The site considered here, on a bacterial DUF1499 domain-containing protein, poses a problem of mixed chemistry. It combines small nonpolar side chains, tyrosine rings and acidic groups with loops whose backbone is available for hydrogen bonding. A binder must cover the nonpolar surface while finding partners for the polar groups it removes from water.

Target sequence: MSDWRQRVRDGLTRNMAVTSPSAEDPGLRGRTYAIPYEQVWRAARRLADGGLRGWRLVDADDYDGLIRAEARSGLLRRVDEIVIRITLDANAQTRVDARSSSRGGRGDLGSNARRLRSFFAALDQELGVPPGAEPPRLPVPPAPAKPPATARSDAGH

Starting minibinder, 65 residues: MKLEIIEKYKWESNISDEVIYLNLKHLFKVILRKVEKKYGKENVLKASFEIDFDKKIFTAIIELK

Computed backbone of the complex, before any changes:
């Protein structure tokens, strides 16, 4: 416990941006799409894998819904880390959250937040969703379990 | 004789049944992978699910050795 304040101070307020459904900035609330997970996943992965200028895909894990990428900061001449998480929410909709972070002592000049806003705008466009057409679904509880397809069976009735 | 893992999930959205079906199918893949990771893939005998679109209930059933 003793050093968590130091880690929070080093990583959070000066050099990173993160989405939250309750974020004050609507551009940083993430997205909830009424679009199949696989379509959202493919779009986000394509954007991270060179679809956005200066981004480079580092790793993608479809089962955990994680995409890790790096992006170059032209102004600061550093490589920033992006993590995108795509999950199903409590309403069987596709939720996308992201984090962008930098290293350094001077702070990011708002570049991480701008990067996340640009990512979500591009994702909306890739998926054919008008910008700001759907307000975020604030405080929706997480889904208890996860679904699959087809024929019924007798168990559990 | 057999051990079963049963997962139920209820949704409330009114999005299209096709989107629901595809997302629930993805969720089943995730559930099955977690069970396989925990118990070993060779110990999973059967995996199936059922969707009731009227009651908006999904049920996954995974049978283990």
């Amino acid at each position: 416990m003793s050093d968590w304040r130091q880690r929070v101070r080093d990583g959070l307020t000066r050099n990173m941006a993160v989405t939250s459904p309750s974020a004050e900035d609507p551009g940083l609330r993430g997205r909830t799409y009424a679009i199949p997970y696989e379509q959202v996943w493919r779009a986000a992965r394509r954007l991270a894998d060179g679809g956005l200028r200066g981004w480079r895909l580092v790793d993608a894990d479809d089962y955990d819904g994680l995409i890790r990428a790096e992006a170059r900061s032209g102004l600061l001449r550093r490589v920033d880390e992006i993590v995108i998480r795509i999950t199903l929410d409590a309403n069987a909709q596709t939720r996308v959250d992201a984090r962008s972070s930098s290293r350094g002592g001077r702070g990011d000049l708002g570049s991480n937040a701008r990067r996340l806003r640009s990512f979500f705008a591009a994702l909306d466009q890739e998926l054919g969703v008008p910008p700001g057409a759907e307000p975020p679904r604030l405080p929706v509880p997480p889904a208890p379990a996860k679904p699959p397809a087809t024929a019924r069976s007798d168990a559990g009735h | 004789m057999k051990l079963e893992i049963i997962e139920k999930y209820k949704w409330e959205s009114n999005i299209s049944d096709e989107v629901i079906y595809l997302n629930l199918k993805h969720l089943f893949k995730v559930i099955l992978r977690k069970v396989e990771k925990k118990y070993g893939k060779e110990n999973v005998l059967k995996a199936s699910f059922e969707i009731d679109f009227d009651k908006k209930i999904f049920t996954a059933i995974i049978e283990l050795k």

All structures and effects described here were computed rather than measured, and real binding may differ.

In the starting model, a binder loop carrying Tyr9, Trp11 and Ser13 lay against target residues Asp89 to Ala92. The binder's first helix ran past target Pro36 and Tyr37 towards Tyr63. Each variant was made from, and compared with, the best design so far, termed the reference. All mutations were in the binder.

## Variant 1: position 8

Lys8Val left predicted affinity essentially unchanged. Neither the lysine nor the valine, in the first strand, made steady contact with the target. The pose shifted, but the charge at this position appeared dispensable. The starting design remained the reference.

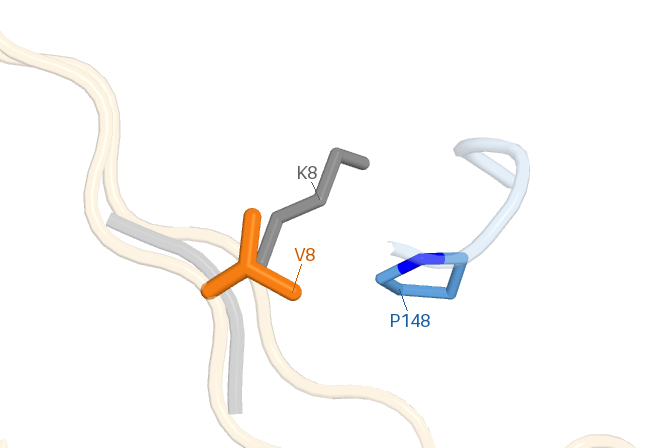
Lys8Val near target Pro148, with the old side chain in gray, the new one in orange and the target in blue. Here and below, any dashes link polar atoms that lie close in one sampled model; the text goes by what most predictions agree on, which may be fewer bonds.

## Variant 2: positions 28 and 60

Phe28Ile/Ala60Leu lowered predicted affinity and was not retained. Neither position, in the helix and third strand respectively, contacted the target steadily before or after. The binder moved, however, and its Trp11 lost contact with target Ala92. Altered packing within the binder may have been transmitted to the loop.

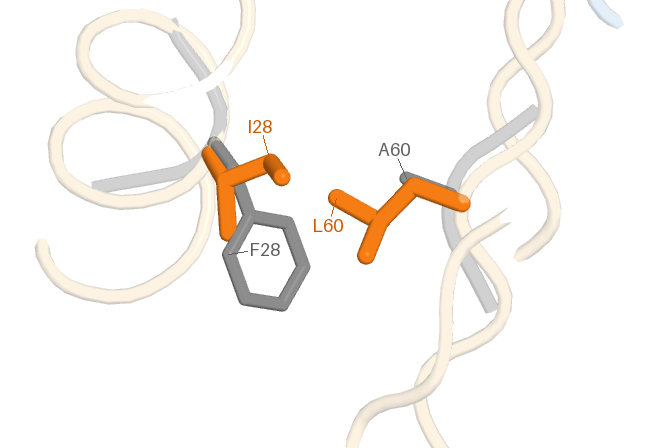
Phe28Ile/Ala60Leu, with no target residue close enough to be shown.

## Variant 3: positions 33 and 50

With Arg33Tyr/Glu50Asp, predicted affinity was higher, and this variant became the reference. Helix residue 33 lay against target Tyr63 both before and after, and an aromatic ring may have suited that neighbour better than a flexible, charged chain. In the second strand, Glu50 had grazed target Thr150 to Arg152, whereas the shorter aspartate made no steady contact. The two contributions could not be separated.

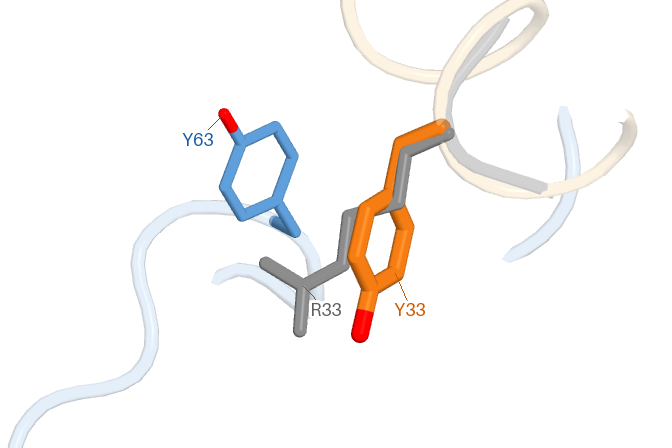
Arg33Tyr beside target Tyr63.

## Variant 4: position 7

Glu7Tyr raised predicted affinity and was carried forward. The glutamate, in the first strand, had only brushed target Lys146, and the tyrosine made no steady contact, so the benefit was probably indirect. In the adjusted pose, binder Lys10 formed a backbone-to-backbone hydrogen bond with target Ala90, binder His26 bonded to target Glu38, and binder Val30 met target Tyr63. Hydrogen bonds from binder Tyr9 to the target backbone at Asp89 and Ala92, and from binder Ser13 at Asn91, were lost.

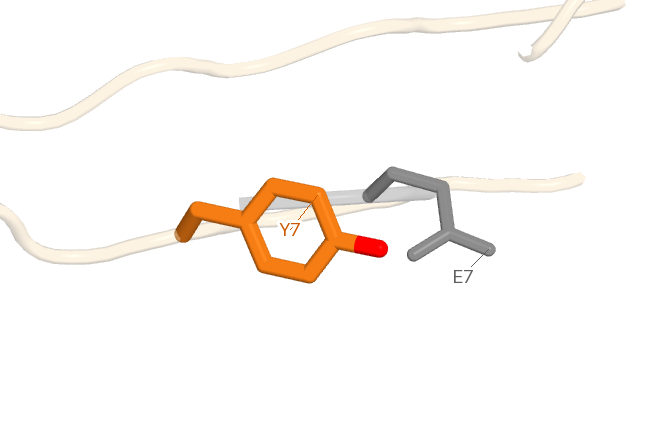
Glu7Tyr, with no target residue near enough to appear.

## Variant 5: position 48

Predicted affinity fell with Ser48Gly, which was set aside. Neither residue engaged the target steadily, but glycine is poorly suited to strands and may have loosened the second one. Binder Tyr9 gained hydrogen bonds to the target backbone from Asp89 to Asn91. Meanwhile, binder Lys10 lost its bond to target Ala90, and binder His26 and Lys29 both disengaged from target Glu38.

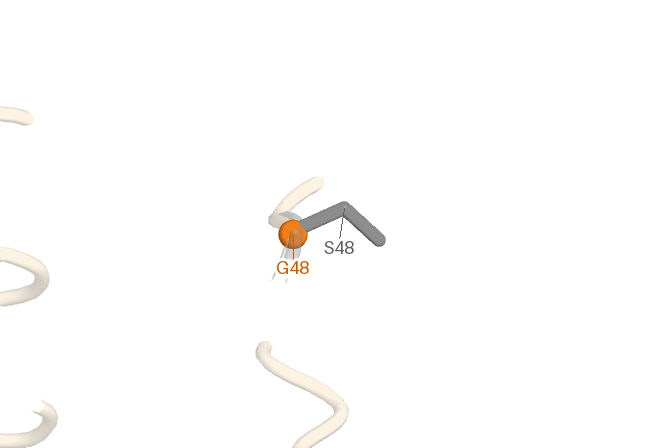
Ser48Gly, with no target residue in the immediate vicinity.

## Variant 6: positions 28 and 34

Phe28Asn/Lys34Asn made little difference to predicted affinity, and the reference stood. These helix residues had only skimmed target Ser153 and Asp64 respectively, and neither asparagine made steady contact. The bond between binder His26 and target Glu38 also disappeared, suggesting that it was not essential. Evidently position 28 did not strictly require an aromatic ring.

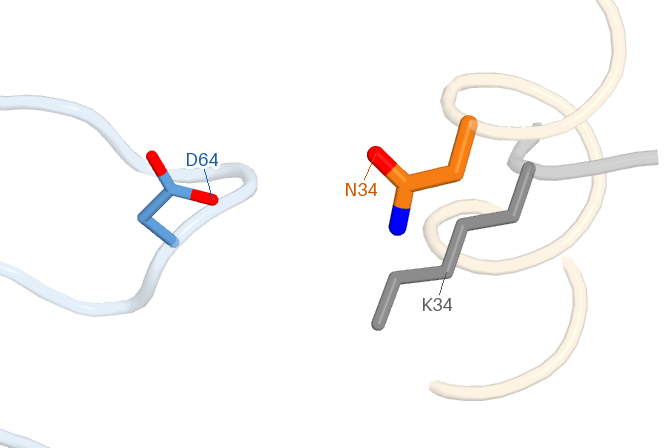
Lys34Asn near target Asp64.

## Variant 7: position 9

Tyr9Leu gave a lower predicted affinity and was discarded. The loop tyrosine had covered target Ala90 and Ala92, whereas leucine reached only Ala90. Binder Trp11 also left target Ala92, and binder Asn23 and His26 lost their hydrogen bonds to target Thr94 and Glu38. A broad ring probably spanned these small side chains better and helped to position the rest of the binder.

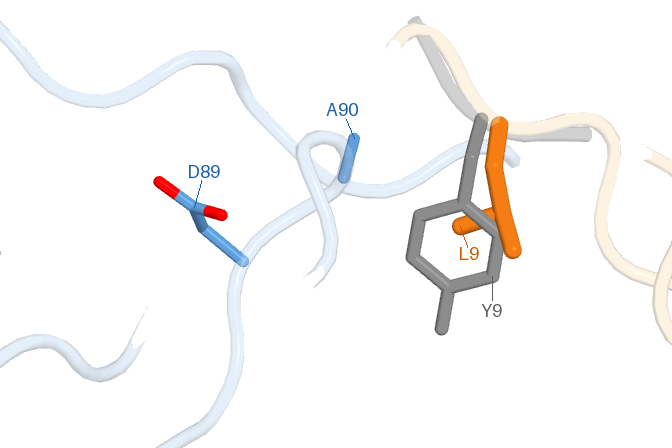
Tyr9Leu beside target Asp89 and Ala90.

## Variant 8: position 4

The charge reversal Glu4Lys reduced predicted affinity and was not kept. The glutamate, in the first strand, had no steady target partner, while the lysine glanced off target Arg152 and Ser153. Binder Tyr9 regained hydrogen bonds to the target backbone, but binder Lys10 lost its bond to target Ala90. This rearrangement of the loop may have contributed to the decline.

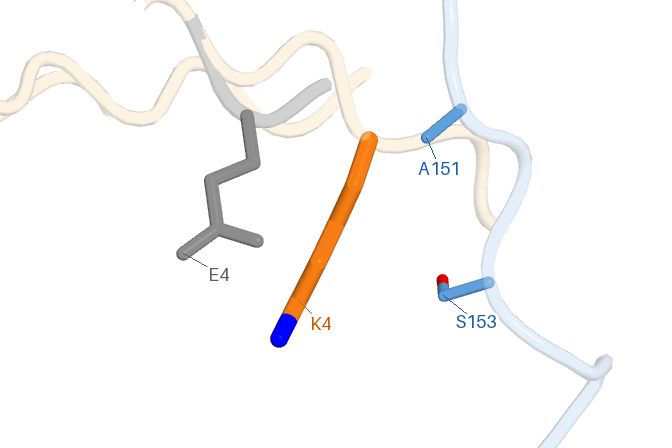
Glu4Lys near target Ala151 and Ser153.

## Variant 9: positions 16 and 30

For Ser16Met/Val30Gln, predicted affinity was lower, so the reference was unchanged. Loop residue 16 lost a marginal contact with target Pro141. In the helix, Gln30 preserved the valine's contact with target Tyr63 and added a hydrogen bond to the backbone of target Asp62. Binder Leu24 also met target Ala92, and binder Lys34 formed a salt bridge with target Asp64. These apparent gains left the decline unexplained.

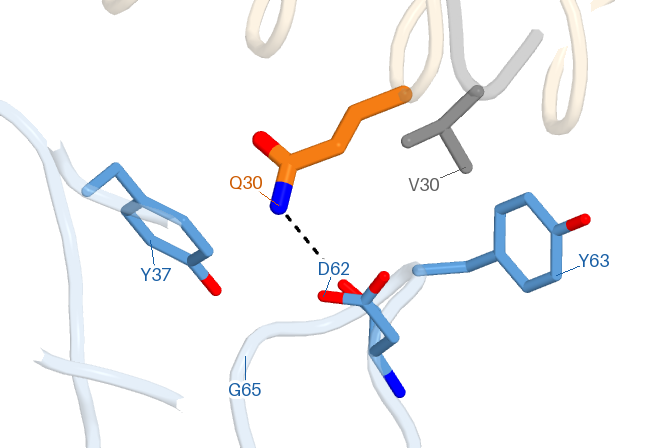
Val30Gln among target Tyr37, Asp62, Tyr63 and Gly65.

## Variant 10: positions 7 and 53

Tyr7Ile/Phe53Tyr increased predicted affinity and supplied the new reference. Neither the strand position nor loop position 53 had a steady target contact in either design. Isoleucine favors strands, and an added hydroxyl can suit an exposed loop, so the shifted pose may have reflected changes within the binder. The contacts themselves offered no explanation.

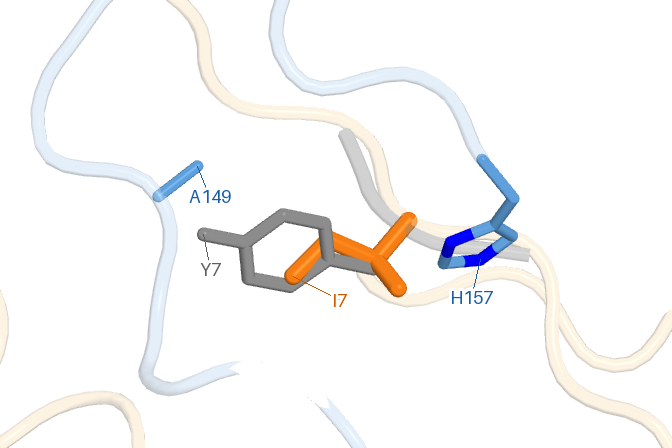
Tyr7Ile near target Ala149 and His157.

## Variant 11: position 4

Glu4Tyr was rejected, with a far lower predicted affinity. Where glutamate had made no steady contact, tyrosine brushed target Thr150 to Arg152. Binder Tyr9 and Ser13 recovered hydrogen bonds to the target backbone, but Tyr9 no longer rested on target Ala90 and Ala92, and the bond from binder Lys10 was lost. As with lysine, replacing this glutamate appeared to disturb the loop from a distance.

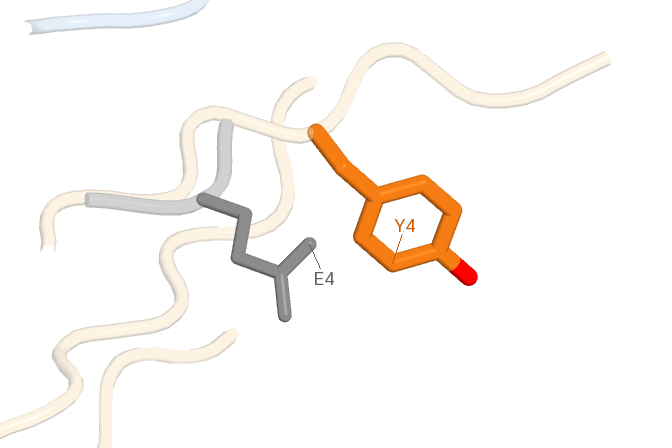
Glu4Tyr, with no target residue close enough to be drawn.

## Variant 12: position 7

Predicted affinity was about the same after Ile7Val, and isoleucine was retained. Both are β-branched residues suited to a strand, and neither held a steady contact with the target. The extra carbon of isoleucine seemed to matter little.

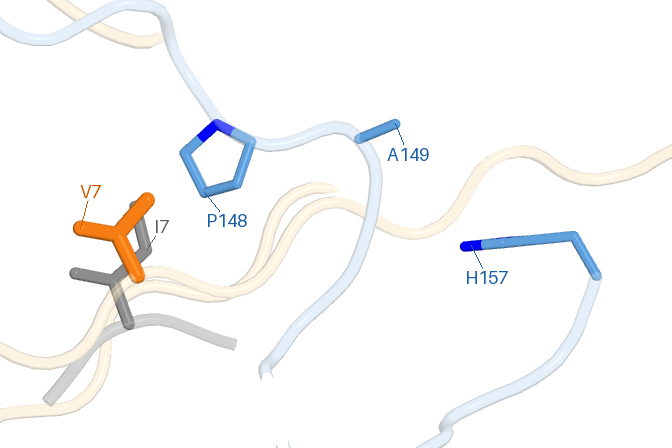
Ile7Val near target Pro148, Ala149 and His157.

## Variant 13: positions 10 and 11

Lys10Thr/Trp11Tyr lowered predicted affinity sharply and was not adopted. Threonine kept the hydrogen bond to target Ala90, which involves only backbone atoms. Tyrosine, however, scarcely reached target Asn91 and Ala92, against which the larger tryptophan had rested. The lost packing was a plausible cause, although the threonine may also have contributed.

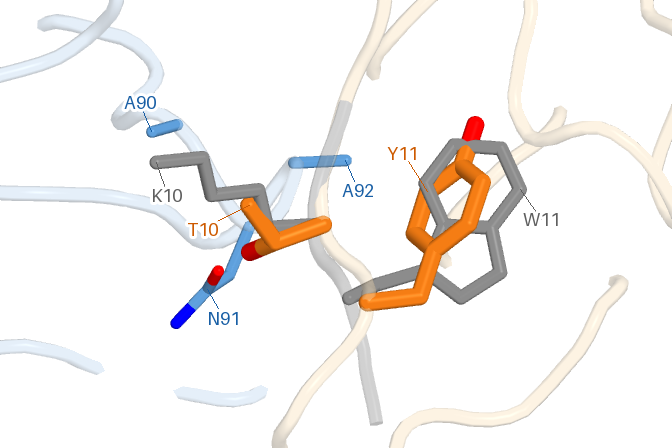
Lys10Thr/Trp11Tyr against target Ala90, Asn91 and Ala92.

## Variant 14: positions 19 and 23

With Val19Ile/Asn23Phe, predicted affinity was much lower, and the pair was dropped. No reliable pose was obtained, so only the former contacts of these helix residues could be examined. Val19 had lain against target Ala34, Ile35 and Pro36. Asn23 had fitted against target Pro36 and Leu88, hydrogen bonding to Thr94 and to the backbone of Tyr37 and Ala92. Phenylalanine cannot supply those bonds, and either larger side chain may have crowded the site.

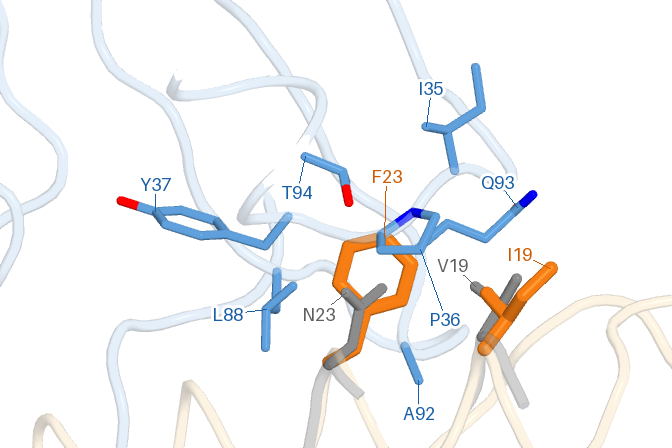
Val19Ile/Asn23Phe laid onto the reference pose, near target Ile35 to Tyr37, Leu88 and Ala92 to Thr94.

## Variant 15: positions 22 and 24

A large fall in predicted affinity followed Leu22Phe/Leu24Glu, and both leucines were kept. Helix residue 22 still lay on target Pro36, and residue 24 remained at the fringe of target Ala92, so the contacts did not account for the result. The bulkier ring may have displaced the helix, or the carboxylate may have been poorly accommodated where leucine had been.

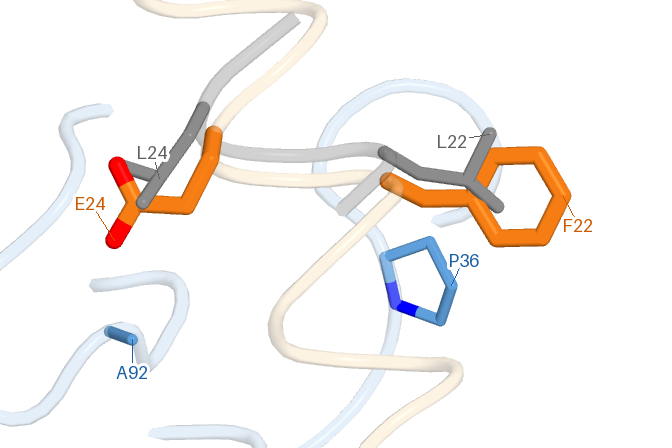
Leu22Phe/Leu24Glu near target Pro36 and Ala92.

## Variant 16: positions 23 and 27

Asn23Thr/Leu27Gln also left the reference in place, as predicted affinity was far lower and the binder could not be positioned with confidence. Threonine is polar, but it is shorter than asparagine and lacks an amide, so it probably could not reproduce the bonds to target Tyr37, Ala92 and Thr94. Leu27, one helical turn away, had only lightly touched target Leu88, although its replacement could have disturbed the binder's own packing.

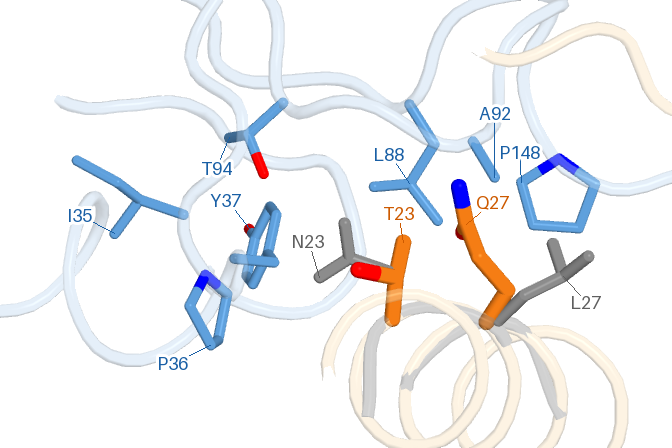
Asn23Thr/Leu27Gln laid onto the reference pose, near target Pro36, Tyr37, Leu88, Ala92 and Thr94.

## Variant 17: positions 4 and 5

Predicted affinity dropped steeply for Glu4Trp/Ile5Gln, which was discarded. Neither new strand residue made steady contact, and the slight approach of Ile5 to target Thr150 was lost. Binder Tyr9 again bonded to the target backbone, while binder Lys10 and Asn23 lost their bonds to target Ala90 and Thr94. This resembled the other replacements of Glu4, although an effect of glutamine could not be excluded.

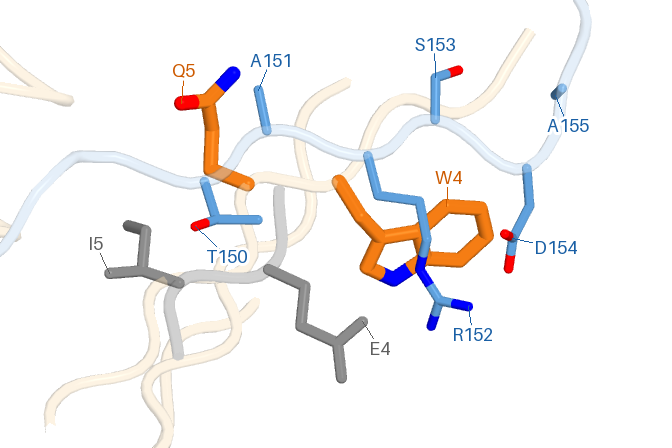
Glu4Trp/Ile5Gln beside target residues Thr150 to Ala155.

## Variant 18: position 11

Trp11Asp gave a much lower predicted affinity and was not carried forward. The tryptophan had covered target Asn91 and Ala92, whereas the small, charged aspartate only grazed Asn91. Binder Tyr9 also slipped off target Ala90, and a new hydrogen bond between binder Ser13 and target Gln93 did not compensate. This single mutation supported the inference that a large ring was needed here.

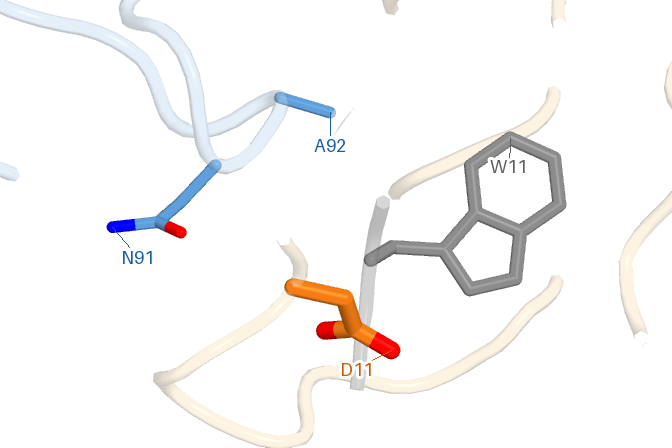
Trp11Asp beside target Asn91 and Ala92.

## Requirements of the site

The best design was variant 10, which differed from the start by Glu7Ile/Arg33Tyr/Glu50Asp/Phe53Tyr. Its predicted affinity was far higher, and its interface was modelled with confidence.

Final sequence: MKLEIIIKYKWESNISDEVIYLNLKHLFKVILYKVEKKYGKENVLKASFDIDYDKKIFTAIIELK

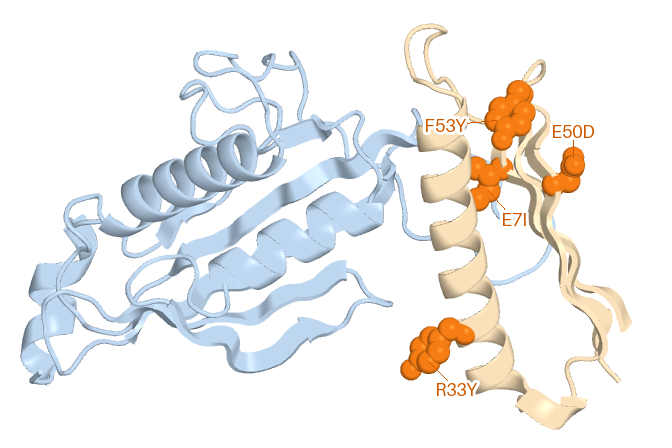
The final complex, with the target in pale blue, the binder in pale orange and the mutated side chains as orange spheres.

The predictions favored large aromatic residues in the binder loop, with Tyr9 over target Ala90 and Ala92, Trp11 over target Asn91 and Ala92, and a backbone bond from residue 10 to target Ala90. In the helix, they favored the compact amide of Asn23, bonded to target Tyr37, Ala92 and Thr94, with the aliphatic Val19 and Leu22 against target Pro36, although these positions were varied only in paired mutations. Further along, binder His26 lay on target Tyr37, binder Val30 and Tyr33 met target Tyr63, and binder Lys29 and Lys34 paired with target Asp62 and Asp64.

Away from the interface, the predictions favored glutamate at binder position 4 and an uncharged residue, such as isoleucine or valine, at position 7. They disfavored smaller side chains at positions 9 and 11, glycine at position 48, and combinations that replaced Asn23 or the helix leucines. Additional hydrogen bonds did not in themselves bring higher predicted affinity, and those between binder Tyr9 and the target backbone repeatedly returned in less favorable variants.